# Substitutions in a minibinder against uroporphyrin-III C-methyltransferase

Target, uroporphyrin-III C-methyltransferase: MLKIKRVYEDSSEDDGVRVLVDRVWPRGVSKKSAHIDWWAKDAAPSTELRKWFGHEPERYPEFKRRYKAELKGNEALLRLETLIKEGDVTLVYGAKDEAHNQATVLKEVLSA

Starting binder: MSKEERLEAFQRAYQRMLDAMEEKGAPESSIELLKSYYEAALNSSGEELDKIAMKFNNFLQSLPDEYAEGVENLSEALYNYSQ

Co-folded model of the target and the binder:
Amino acid sequence: MLKIKRVYEDSSEDDGVRVLVDRVWPRGVSKKSAHIDWWAKDAAPSTELRKWFGHEPERYPEFKRRYKAELKGNEALLRLETLIKEGDVTLVYGAKDEAHNQATVLKEVLSA
Amino acid sequence: MSKEERLEAFQRAYQRMLDAMEEKGAPESSIELLKSYYEAALNSSGEELDKIAMKFNNFLQSLPDEYAEGVENLSEALYNYSQ
């Protein structure tokens, strides 16, 4: 089972393996309180793409296209695919916009 | 990674960030904060290190976008060191 969750939401035992998909560690979150099993920094959008996107919802369609291109051949993505076959995985992210972020793109890619 | 390897990576990432900030003329106050957080992290452990790492990361994220790669690298090294 694959789901996504904001890092600021409470963790749950139903989350399974919790994978952070931000390129930079989320603000105001301690390592202890986050319960992150794997920080998959290399699955996150590139620095350039993240800065260009700037969390602008109108840029999300192009962000998705460019991010999917970055994910071709991505080894962290391959490891995520393996984890999902083995059990429950929750993609964790920091962004305020719950509909337009890298985790929503990753969930789409990993669910195809 | 061993504990020694994590420390070395943290030290390297710190030095690269410091060098970049000095080369690009970052405010002296920002450079002193970087140094202060680094020293605090080296002199702490356990739960105290976890708190310092969170504050250090918050500071790193406050830096201008010209430091984005350094911020990403140092944030990761800090996380690994604080494990």

All structures and binding outcomes described here were computed predictions, and none was measured in an experiment.

## Round 1: E76K

The predicted effect of E76K, in the binder's fourth helix, was negative. E76 had rested against the target's W39 and K41 and formed a salt bridge with the latter. The variant could not be placed reliably on the target, probably because two like charges replaced an attractive pair. The starting design remained the running best.

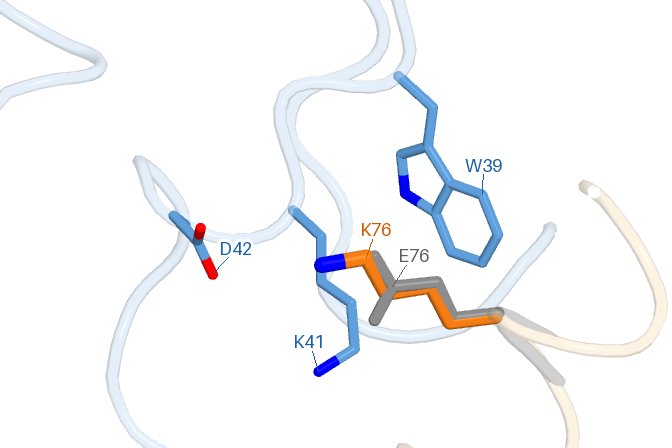
E76K laid onto the earlier pose, with the old side chain gray, the new one orange and target residues W39, K41 and D42 blue. Throughout, dashed lines are the polar contacts of just the one model drawn; the text goes by what most predictions agree on, which may be fewer bonds.

## Round 2: D50N+E72Q

With D50N+E72Q, the design was predicted to bind worse. D50, in helix 3, had hydrogen-bonded to the target's backbone at K31 and K32, while E72, in helix 4, had formed salt bridges with the target's R23 and R50. Amides preserve the shape of these acids without their charge, which may be why the binding pose became uncertain. The two substitutions' effects could not be separated.

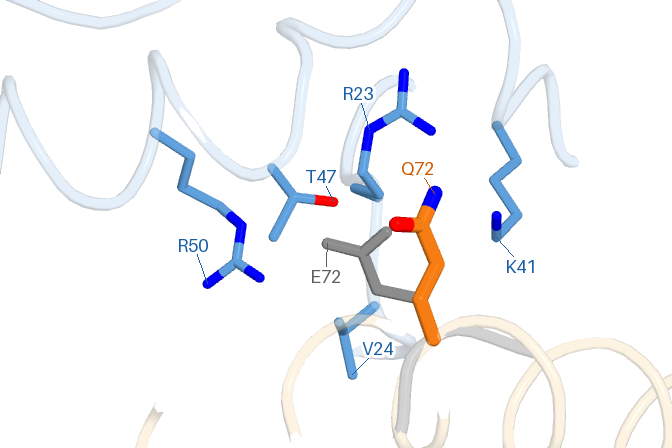
E72Q overlaid on the earlier pose, among target residues R23, V24, K41, T47 and R50.

## Round 3: Q83V

Q83V, at the binder's C-terminus, left predicted binding essentially unchanged. Glutamine had only grazed the target's K31. Valine lay against it, but the backbone of the binder's S82 lost its hydrogen bond to that lysine. Gain and loss may have cancelled, and the substitution was not kept.

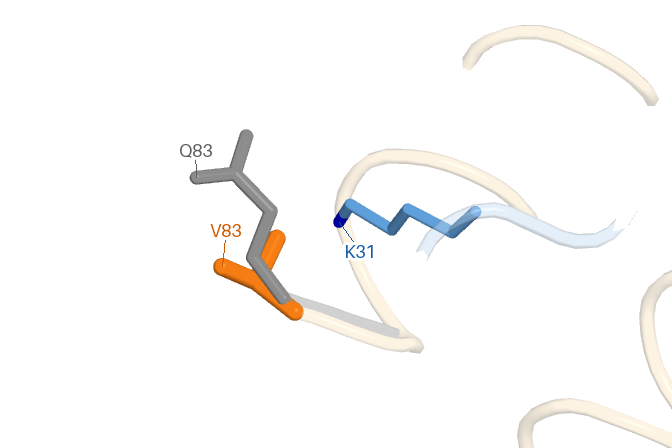
Q83V beside the target's K31.

## Round 4: Y79D

Y79D, in helix 4, had a negative predicted effect. The tyrosine had nestled against the target's W25, K31 and W39, whereas the aspartate variant had no dependable pose. A short, charged side chain was presumably a poor replacement for a broad ring beside two tryptophans.

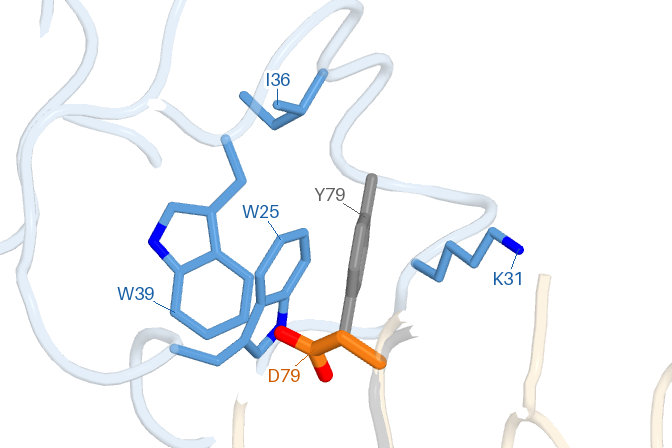
Y79D superimposed on the earlier pose, with target residues W25, K31, I36 and W39.

## Round 5: S75Q

The design carrying S75Q, in helix 4, was predicted to bind far better. Serine had scarcely reached the target's V24, W25 and W39. Glutamine lay against both tryptophans and hydrogen-bonded to the W25 backbone, suggesting that its extra length filled a gap and brought its amide to a partner.

Elsewhere, the binder's E72 gained contact with the target's K41, and Q83 a hydrogen bond to the target's K31, while the binder's N57 and S82 lost hydrogen bonds. This variant became the running best.

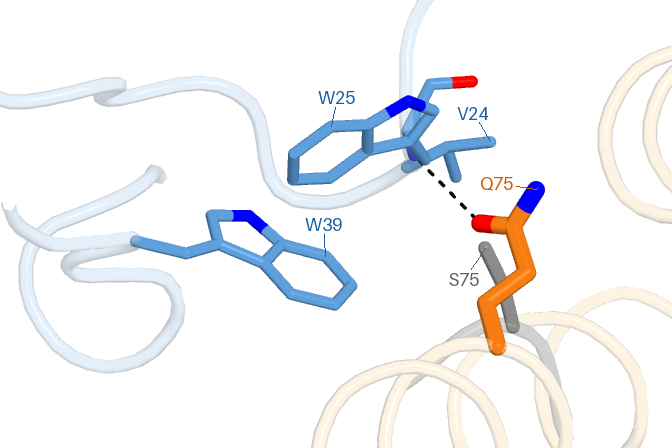
S75Q with target residues V24, W25 and W39.

## Round 6: E72K

For E72K, the predicted effect was strongly negative. In the running best, E72 formed a salt bridge with the target's R50, hydrogen-bonded to its T47 and touched its R23, V24 and K41. Lysine was probably repelled by this basic patch, and no trustworthy pose emerged.

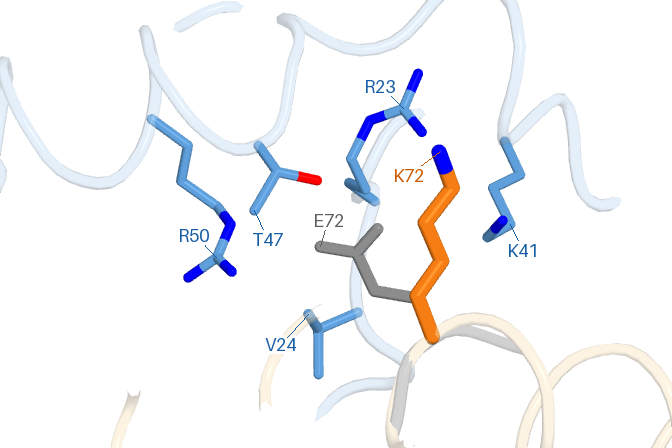
E72K laid onto the earlier pose, among target residues R23, V24, K41, T47 and R50.

## Round 7: D50G

D50G made predicted binding far worse. The running best used D50 to hydrogen-bond to the target's S30, and without it the binder's placement was uncertain. Glycine has no side chain to accept that bond, and its flexibility may also have loosened helix 3.

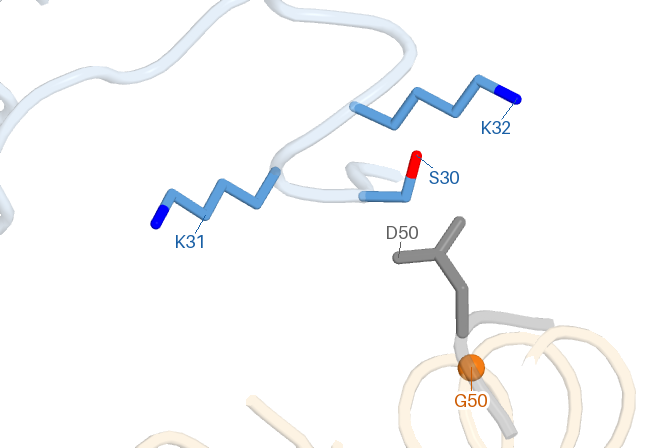
D50G near target residues S30, K31 and K32.

## Round 8: Q75V

The Q75V variant was predicted to bind worse. Valine touched the target's V24 and W25 but gave up glutamine's contact with W39 and its hydrogen bond to the W25 backbone. Among other shifts, the binder's N57 gained hydrogen bonds to the target's backbone, while D50 lost its bond to the target's S30. A short nonpolar side chain apparently could not replace glutamine's reach and polar tip.

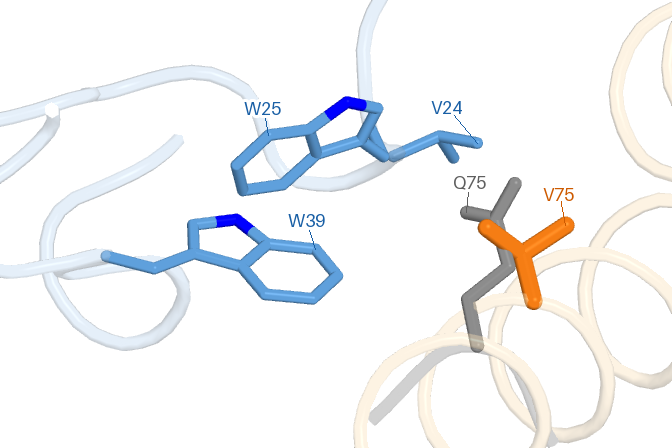
Q75V with target residues V24, W25 and W39.

## Round 9: D50M

D50M had a large negative predicted effect. Methionine is uncharged and poorly suited to the hydrogen bond that aspartate made with the target's S30. The pose was too uncertain to read new contacts, but since methionine suits helices well, the result suggested that position 50 needed more than helix stability.

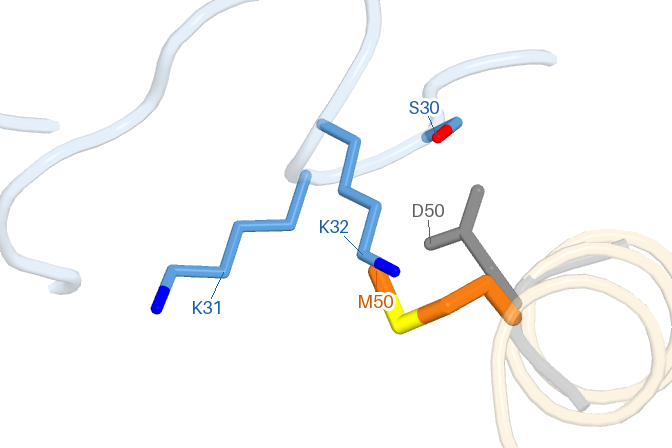
D50M overlaid on the earlier pose, near target residues S30, K31 and K32.

## Round 10: D50W

With D50W, the design was predicted to bind far worse. A bulky ring replaced the small acid beside the target's S30, and the complex could not be modelled with confidence. Crowding was possible, but loss of aspartate's charge and hydrogen bonding would account for glycine and methionine too.

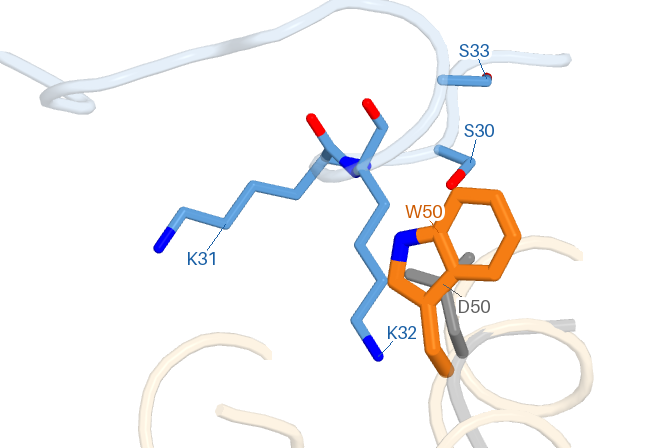
D50W superimposed on the earlier pose, with target residues S30, K31, K32 and S33.

## Round 11: Q61F

The predicted effect of Q61F, in helix 3, was positive. Glutamine had touched the target's V24 and R27 and hydrogen-bonded to its W25 backbone. Phenylalanine lost that bond, kept the other contacts and added the target's P26. Covering this loop's nonpolar surface with a ring seemed to outweigh the lost bond, and Q61F joined S75Q in the running best.

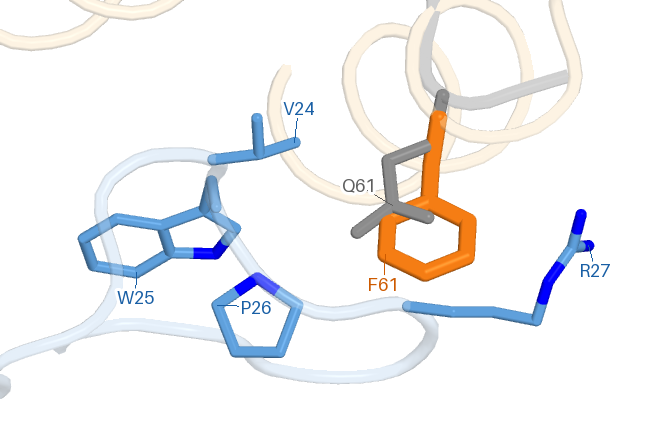
Q61F beside target residues V24, W25, P26 and R27.

## Round 12: D50H+S62A

Together, D50H+S62A had a strongly negative predicted effect. Of these helix 3 residues, D50 had bonded to the target's S30, whereas S62 had only brushed the target's R27. The variant gave no reliable pose. Earlier rounds made losing aspartate the likelier cause, although neither substitution was tested alone.

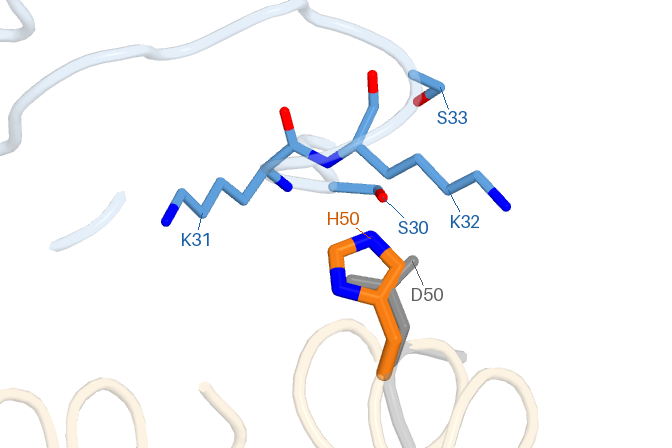
D50H laid onto the earlier pose, with target residues S30, K31, K32 and S33.

## Round 13: N57W+Q75I

The N57W+Q75I variant was predicted to bind far worse. N57, in helix 3, and Q75 had both touched the target's W25, with Q75 also bonding to its backbone. Isoleucine's side chain cannot make that bond, and tryptophan may have crowded the loop. With two changes and an uncertain pose, the cause remained open.

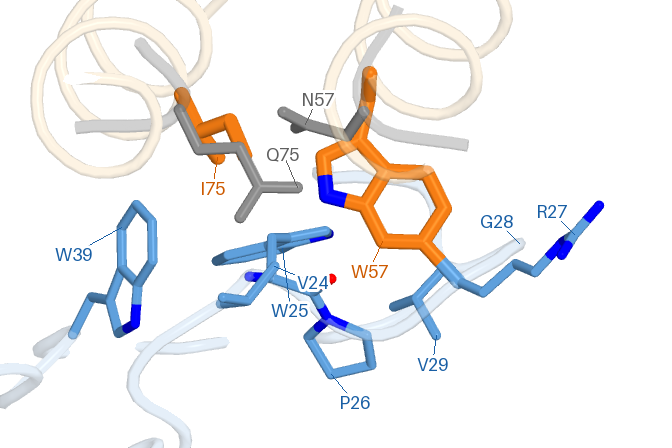
N57W+Q75I with the target's V24 through V29 and W39.

## Round 14: E72N

Predicted binding was far worse with E72N, and the binder's position on the target became unclear. Asparagine is neutral and shorter than glutamate, so it could not keep the salt bridge to the target's R50 and may have fallen short of its T47.

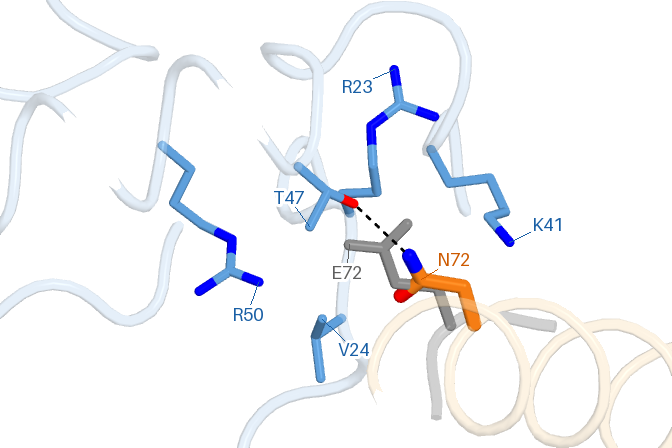
E72N among target residues R23, V24, K41, T47 and R50.

## Round 15: N80Y+Q83D

N80Y+Q83D gave a design predicted to bind better. Position 80, in helix 4, made no consistent target contact before or after. At position 83, a hydrogen bond to the target's K31 became a salt bridge. The binder's D50 also gained hydrogen bonds to the target's K31 and K32 backbone, while its N58 and F61 lost contact with the target's R27 and P26, respectively.

The new charge pair was a plausible explanation, but a contribution from Y80 could not be excluded. Both substitutions entered the running best.

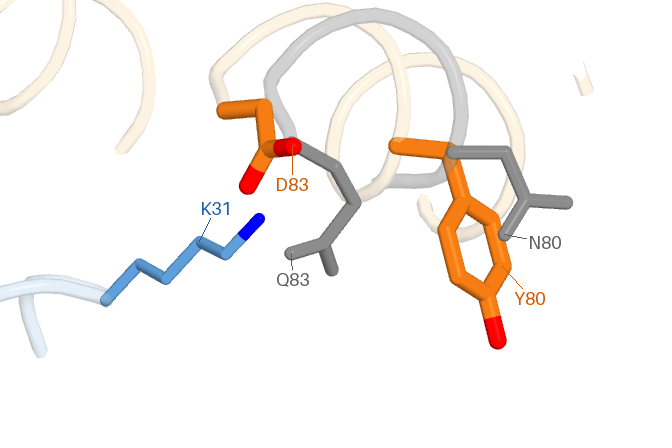
N80Y+Q83D with the target's K31.

## Round 16: N57Y

N57Y had a negative predicted effect and was not kept. Asparagine and tyrosine both rested against the target's W25, so the contacts did not explain the difference.

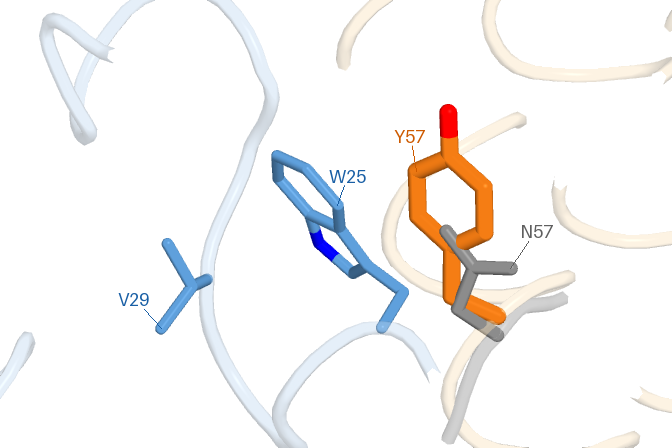
N57Y beside target residues W25 and V29.

## The resulting design: Q61F+S75Q+N80Y+Q83D

The best design overall came from round 15 and was predicted to bind far better than the start, with a confidently modelled interface.

Its sequence: MSKEERLEAFQRAYQRMLDAMEEKGAPESSIELLKSYYEAALNSSGEELDKIAMKFNNFLFSLPDEYAEGVENLQEALYYYSD

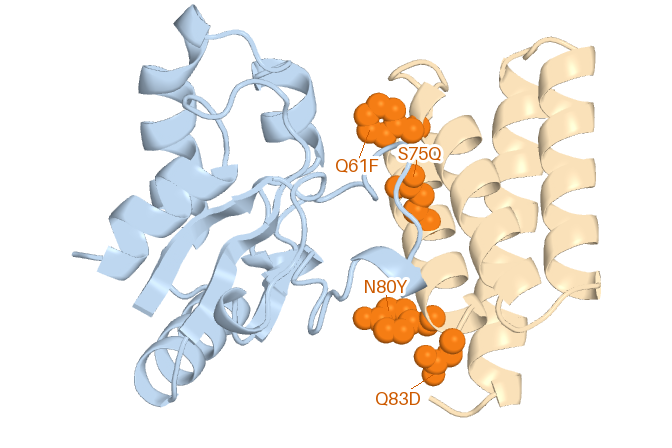
The whole final complex, with the target pale blue, the binder pale orange and the Q61F+S75Q+N80Y+Q83D side chains as orange spheres.

## What this target wants from a binder

The predictions favored acidic side chains facing the target's basic residues: the binder's E72, E76 and D83 paired with the target's R50, K41 and K31, respectively, although D83 was only tested alongside Y80. They also favored aspartate at binder position 50, hydrogen-bonding to the target's S30 and the adjoining backbone.

Around the target's V24 to S30 loop and W39, the predictions favored aromatic rings at binder positions 61 and 79, and a glutamine at 75 long enough to reach the target's W25 backbone. The binder's M54 and N58 also lined this loop but were never varied.

The changes to avoid, by these predictions, were lysine at binder positions 72 or 76, any loss of the acids at 50 or 72, a small acid at 79, a short side chain at 75 and a large aromatic ring at 57.